# A minibinder against a Paracoccus DUF2188 domain

The surface this binder covers is a helix and its neighboring loops on a DUF2188 domain-containing protein from Paracoccus, a patch that mixes aromatic and charged side chains. The binder is a helical protein of 91 residues. All structures here are computed, and each outcome is a prediction judged at the modelled interface, not a measurement.

Target sequence: MADKDRELIIEVCASGTEPAEWLVSGPKYEGEEITGGDVIRSTREAAIDEARHRATWVKKQPVRIEVAAGDGHDAEEWVEDTASS

Starting binder: SMAMLRMKALVRRDIETAPDSVLTVIAEQNDSSLSPQEIRNLFLEQLDKNPDVVEKYGKAAEADPGAERDQIYKVLSVLADQVSDILEALN

Here is the predicted structure of the unmutated complex.
Amino acid sequence: MADKDRELIIEVCASGTEPAEWLVSGPKYEGEEITGGDVIRSTREAAIDEARHRATWVKKQPVRIEVAAGDGHDAEEWVEDTASS
Amino acid sequence: SMAMLRMKALVRRDIETAPDSVLTVIAEQNDSSLSPQEIRNLFLEQLDKNPDVVEKYGKAAEADPGAERDQIYKVLSVLADQVSDILEALN
């Protein structure tokens, strides 16, 4: 019921493989487990573009894109406003 | 209008390949019992009903091919607003 006030999150994470692949998952509500629909992209930029694409589908709630930097410890966060202001 | 036809094809492909999990979130946001495929079909219907939107952003993409993906997203955003309104009205 109150879940409509919660942020949706799309995650972009580097894999541990060589060469690195980038996993895109979500959207999901904050605090929930990752749902299905994961995809892999070959570059960080392509993965971020996929996350932006997924954010476009979702209305009525803010969507946050979280990107692991690939150096293991820093995540960058972006807020994509797809609710149409 | 080749710009419109190209944009329609690109947006249709995105709708047809959208993960069910994304469409499920849309259903949940609107308290809808529609399946992901039923929601996908609503998007395809709205795409067909909005040639003016498709043409507008198709022409913008033709004028700046490096921004074509951004124009695709703008079309999807308009359709997503329409589908959300339809789902809300069905409740």

Each variant makes swaps in the incumbent, the best design so far, and is compared with it. The swaps carry forward only if the variant takes its place. Target residues are marked as such, and all others are the binder's.

1. What follows from changing glutamine 29 to histidine and serine 77 to methionine? The variant ranks lower and cannot be placed reliably on the target. Gln29, in helix 2, hydrogen-bonds to the target's Gln61 and Lys59 backbone, while Ser77, in helix 5, bonds to the same lysine. Disturbing either polar link could be responsible.

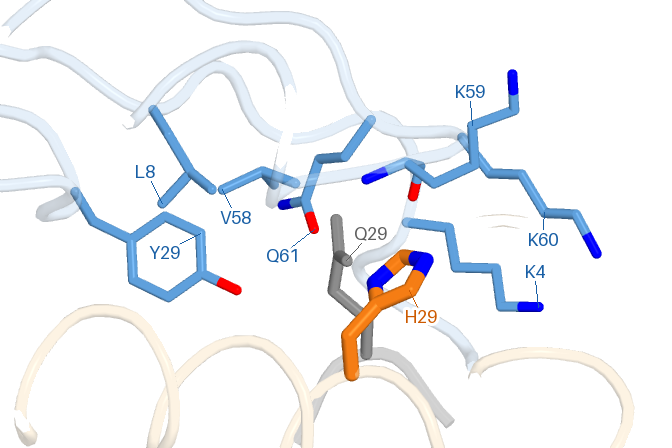
Glutamine 29 to histidine near target Lys59, Lys60 and Gln61, with the old side chain gray, the new one orange and the target's residues blue. These views use one predicted model apiece and draw its polar contacts as dashes; only those that persist from model to model count as bonds in the text.

2. How about threonine 24 to isoleucine with serine 77 to aspartate? The rank holds about level. Position 24 makes no lasting contact either way. Asp77 replaces the hydrogen bond to target Lys59 with a salt bridge, apparently an even trade.

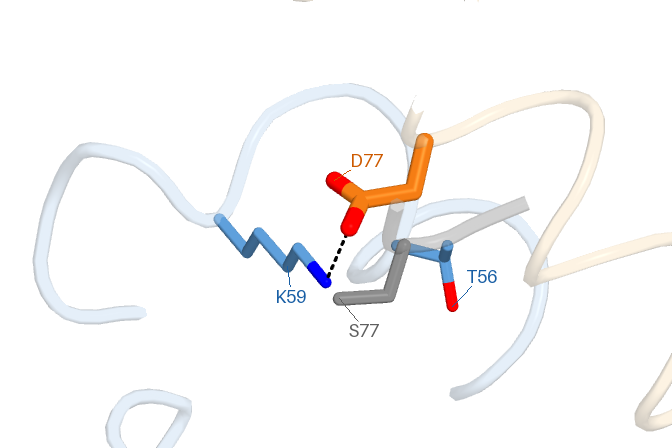
Serine 77 to aspartate near target Thr56 and Lys59.

3. What happens with valine 22 to histidine and tyrosine 73 to histidine? This pair ranks lower, with its binding position uncertain. Val22 rests against target Arg54 and Trp57, and Tyr73 lies on target His53 while hydrogen-bonding to target Asp49. A polar ring may fit poorly in valine's place, though either swap could be at fault.

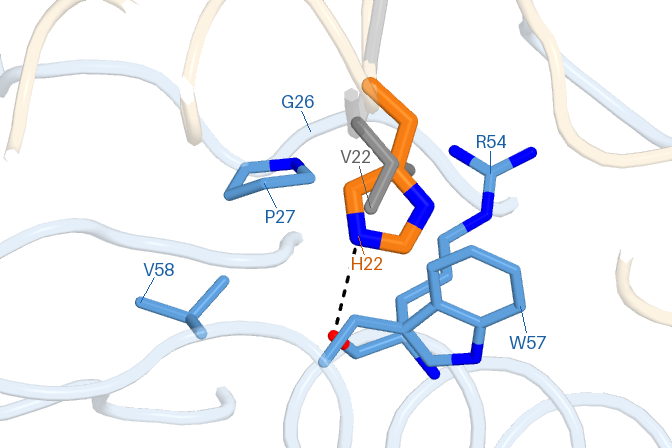
Valine 22 to histidine near target Pro27, Arg54 and Trp57.

4. Where do serine 21 to alanine and tyrosine 73 to aspartate leave the design? Its rank hardly moves. Both residues at 21 only graze a target loop. Asp73 gives up tyrosine's bonds to target Asp49 and hydrogen-bonds to target His53, as Asp14 stops doing so. The tyrosine ring seems dispensable.

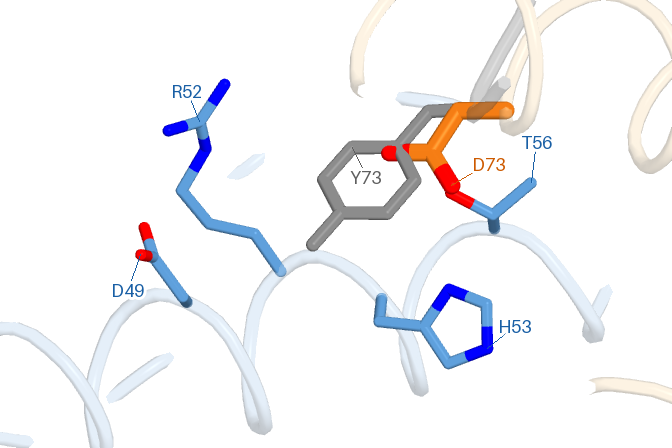
Tyrosine 73 to aspartate near target Asp49 and His53.

5. What comes of arginine 69 to tyrosine and serine 77 to glutamate? The variant ranks alongside the incumbent. Position 69 loses its salt bridge to target Asp49, and Glu77 forms one with target Lys59. Asp81 and Glu88 lose their bridges to target Lys59 and Lys60, so gains and losses may cancel.

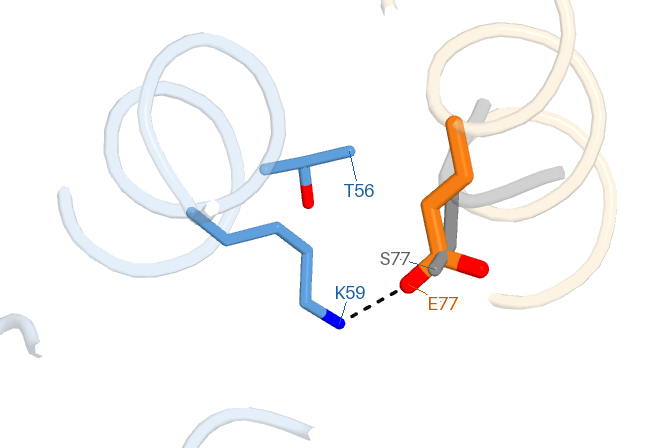
Serine 77 to glutamate near target Thr56 and Lys59.

6. How does valine 22 to isoleucine fare with aspartate 31 to serine? The ranking is essentially unchanged. The larger Ile22 keeps valine's contacts with target Arg54 and Trp57 and also reaches target Pro27. Loop position 31 has no regular partner before or after.

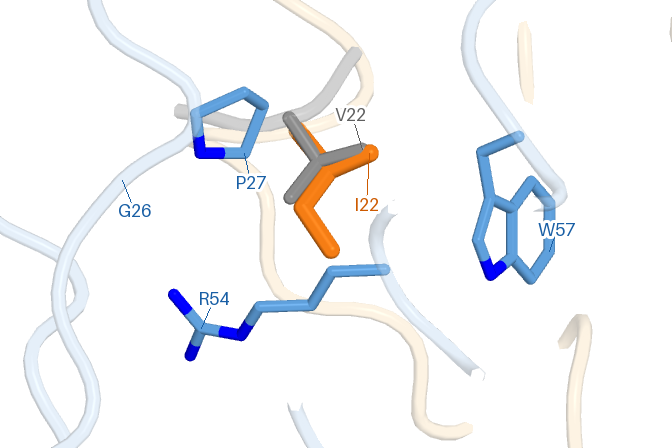
Valine 22 to isoleucine near target Pro27, Arg54 and Trp57.

7. And valine 22 to isoleucine with glutamate 28 to arginine? This variant ranks higher and becomes the incumbent. Glu28 only brushes target Tyr29, whereas Arg28 lies against it and forms salt bridges with target Asp3 and Glu32, despite the nearby positive charge of target Arg6. Since Ile22 brings no gain in the previous variant, matching these acidic residues is the likely benefit.

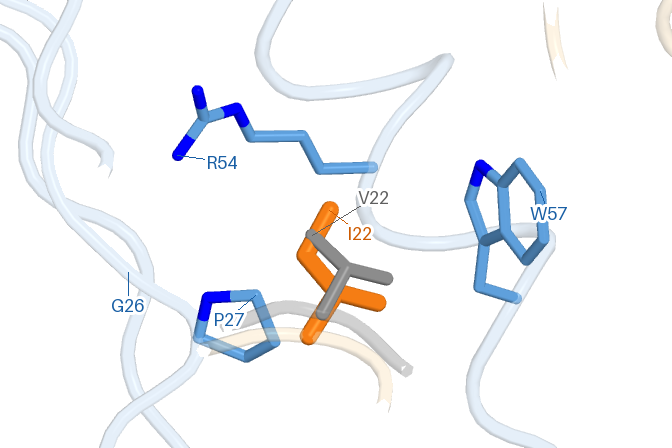
Valine 22 to isoleucine near target Gly26, Pro27, Arg54 and Trp57.

8. What do asparagine 30 to tyrosine and aspartate 81 to glutamate do? They leave the rank about where it is. Tyr30 leans on target Lys60 where asparagine makes a hydrogen bond, and Glu81 lacks aspartate's salt bridge to target Lys59. Gln29 regains a bond to that lysine's backbone, perhaps compensating.

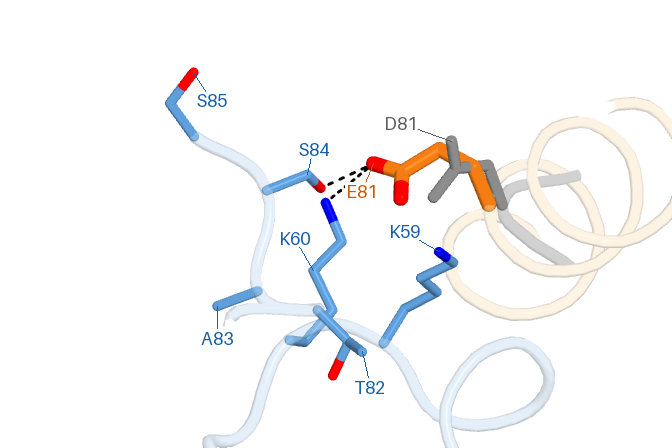
Aspartate 81 to glutamate near target Lys59, Lys60 and Ser84.

9. What is the effect of glutamine 29 to tyrosine and aspartate 81 to tyrosine? The design ranks far lower, and no dependable complex emerges. Gln29's bond to target Gln61 and Asp81's bridge to target Lys59 are both at stake. Bulky rings may crowd this target loop, but their effects cannot be separated.

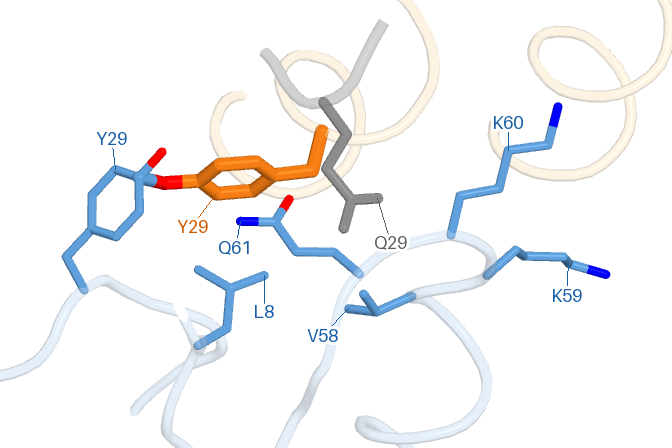
Glutamine 29 to tyrosine near target Lys59, Lys60 and Gln61.

10. How do leucine 23 to methionine and glutamine 29 to arginine compare? They rank roughly level with the incumbent. Met23 keeps leucine's contact with target Trp57. Arg29 trades the bond to target Gln61 for one to the backbone of target Lys60, suggesting that another long, flexible hydrogen-bond donor can serve here.

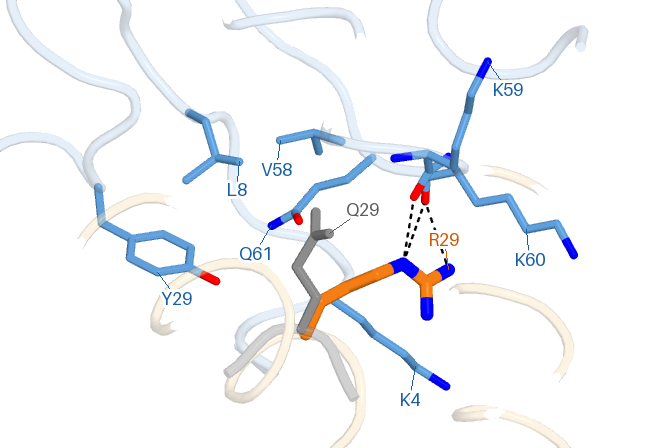
Glutamine 29 to arginine near target Lys4, Lys60 and Gln61.

11. What results from proline 19 to valine and aspartate 81 to proline? The variant ranks far lower, without a trustworthy placement. Pro19 sits in a loop against target Gly37, and Asp81 pairs with target Lys59 from within helix 5. Proline tends to break helices, a plausible cause, though valine could also alter the loop.

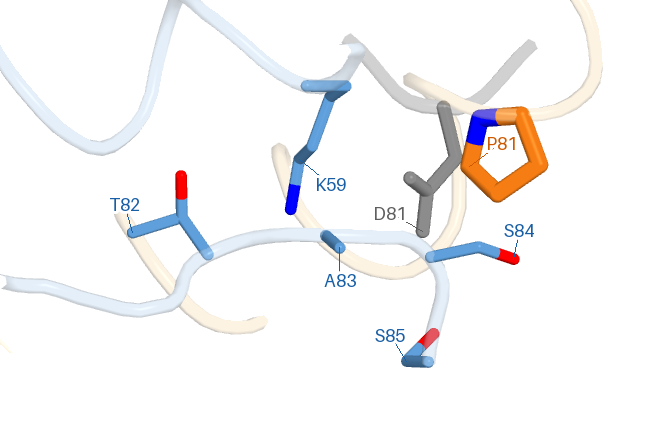
Aspartate 81 to proline near target Lys59 and Ser84, overlaid on the incumbent's pose.

12. What about isoleucine 15 to valine and aspartate 81 to lysine? The pair ranks higher and is carried forward. Shortening residue 15, in helix 1, leaves only a slight touch on target Trp57. Lys81 still lies against target Lys59 but cannot keep the salt bridge. These contacts do not explain the gain.

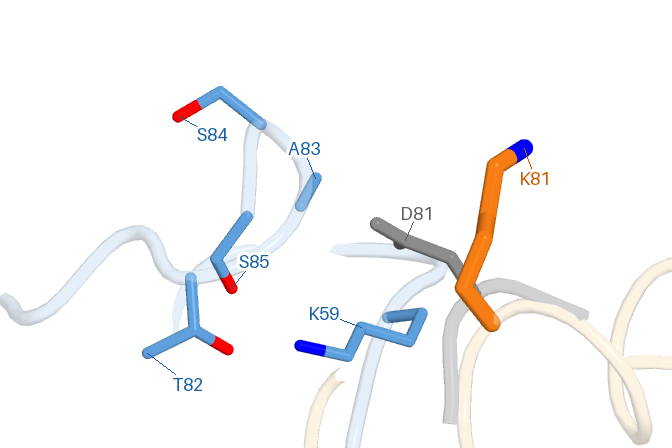
Aspartate 81 to lysine near target Lys59 and Ser84.

13. How does the design respond to serine 21 to tyrosine and serine 77 to tyrosine? It ranks lower. Where serine scarcely meets the target, Tyr21 hydrogen-bonds to target Arg54 and the backbones of target Gly26 and Gly37. However, Tyr77 loses the hydrogen bond to target Lys59, and Ala80 comes away from target Trp57 and Lys59. The added bulk may unseat helix 5.

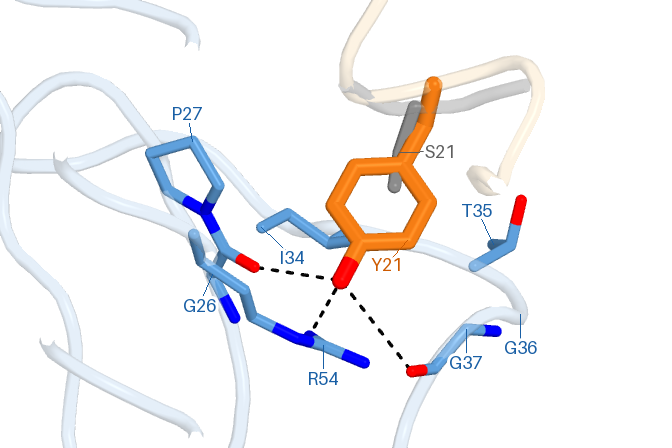
Serine 21 to tyrosine near target Gly26, Gly36, Gly37 and Arg54.

14. Where do aspartate 70 to asparagine and serine 77 to asparagine place the variant? It ranks much like the incumbent. Asn70 removes a like-charge approach to target Asp49 but also a hydrogen bond to target His53, possibly offsetting changes. Asn77 preserves serine's bond to target Lys59.

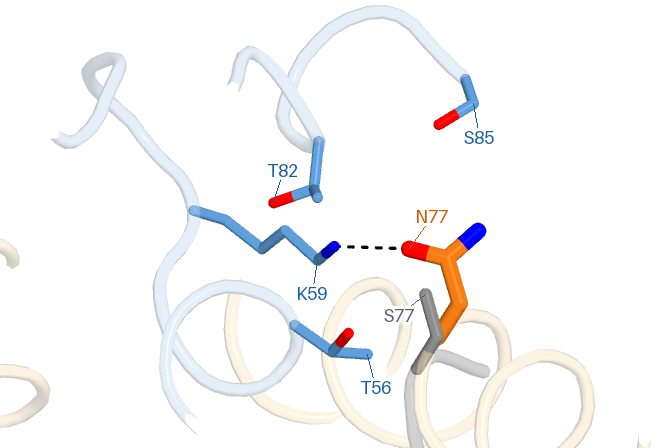
Serine 77 to asparagine near target Lys59 and Ser85.

15. What follows glutamine 29 to leucine and serine 84 to glutamate? The variant ranks far lower, and its docking is unresolved. Leucine cannot make glutamine's hydrogen bond to target Gln61. Ser84 only skims target Lys59 and Lys60, which makes position 29 the stronger suspect, though it is not tested alone.

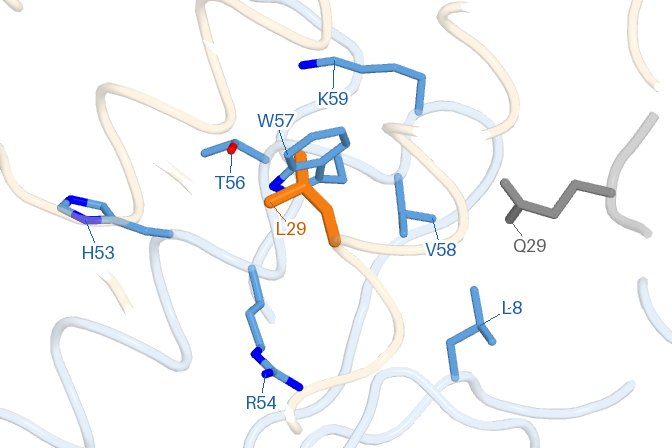
Glutamine 29 to leucine near target Leu8, Val58 and Lys59, overlaid on the incumbent's pose.

16. How do phenylalanine 43 to methionine and tyrosine 73 to leucine fare? No clear difference in rank appears. Met43, in helix 3, still meets target Trp57, and Leu73 still meets target His53. Nonaromatic side chains seem able to cover both rings.

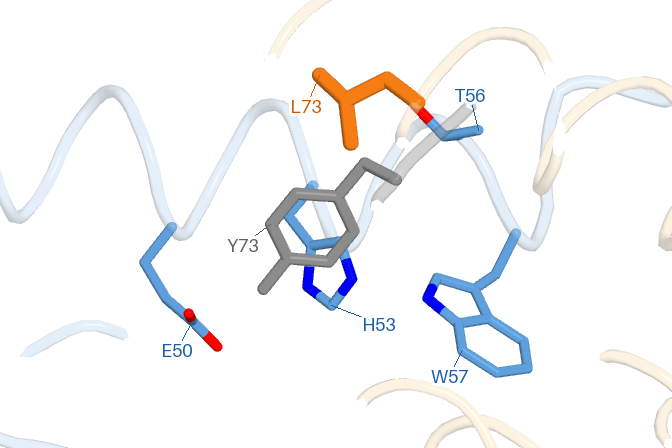
Tyrosine 73 to leucine near target His53, Thr56 and Trp57.

17. What happens with aspartate 14 to glutamate and arginine 69 to isoleucine? The variant ranks higher and takes over as incumbent. Position 14 only grazes target Trp57 either way. Arg69 now sits loosely near target Asp49, Glu50 and His53, whereas Ile69 settles against the histidine, and Tyr73 gains contact with target Thr56. Closer nonpolar packing may explain the rise, though neither swap is isolated.

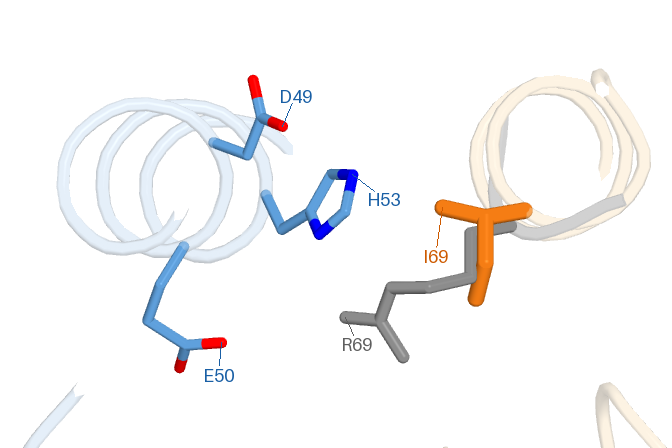
Arginine 69 to isoleucine near target Asp49, Glu50 and His53.

18. What of alanine 18 to aspartate and isoleucine 69 to phenylalanine? This pair ranks far lower, with no convincing bound arrangement. Ala18 rests against target Trp57, where a charge could be costly to bury. Phenylalanine might also fit target His53 less well than isoleucine does.

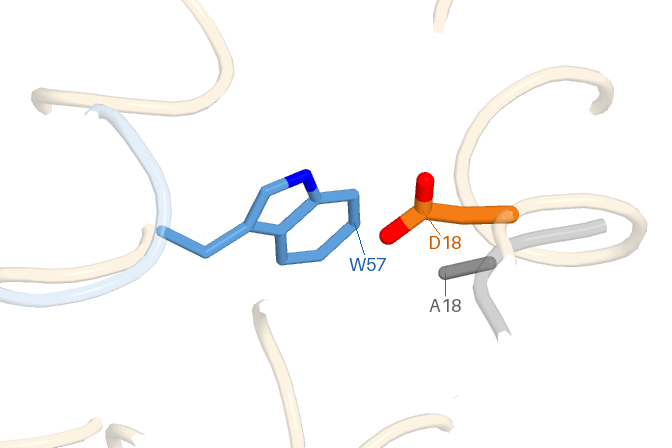
Alanine 18 to aspartate near target Trp57, overlaid on the incumbent's pose.

19. What do glutamine 29 to valine and leucine 76 to valine bring? The design ranks far lower and cannot be positioned with confidence. Val29 cannot hydrogen-bond to target Gln61, and Val76 has less reach than the leucine that touches target Trp57. Valine is also a weaker helix former, so both swaps may contribute.

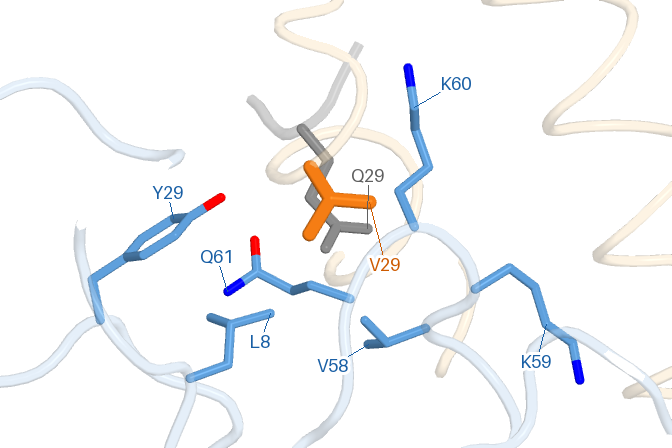
Glutamine 29 to valine near target Lys59, Lys60 and Gln61, overlaid on the incumbent's pose.

The best design overall is variant 17, which carries Glu14, Val15, Ile22, Arg28, Ile69 and Lys81. It ranks far higher than the start, and its interface is predicted with confidence.

Final binder: SMAMLRMKALVRREVETAPDSILTVIARQNDSSLSPQEIRNLFLEQLDKNPDVVEKYGKAAEADPGAEIDQIYKVLSVLAKQVSDILEALN

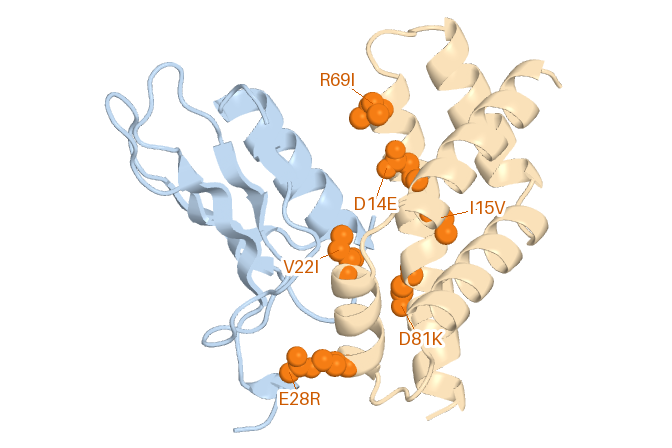
The final complex, with the target pale blue, the binder pale orange and side chains that differ from the start as orange spheres.

The predictions favor a nonpolar cradle for target Trp57, formed by Ala18, Ile22, Leu23, Ile26, Phe43, Leu76 and Ala80, with methionine tolerated at 23 or 43. Beside it, Val25 covers target Leu8 and Pro27, while Ile69 and the more adaptable position 73 cover target His53.

Around this core, the models favor arginine at 28, facing target Asp3 and Glu32, and a long hydrogen-bond donor at 29, glutamine or arginine. Position 77 suits serine, asparagine or an acidic residue facing target Lys59. Asn30 and Glu88 engage target Lys60, but position 81 needs no salt bridge.

The predictions argue against rings or nonpolar side chains at 29, methionine or tyrosine at 77, proline within helix 5, and aspartate at 18 or histidine at 22 beside the target's tryptophan. Each of these warnings rests on paired swaps, so the individual causes remain inferences.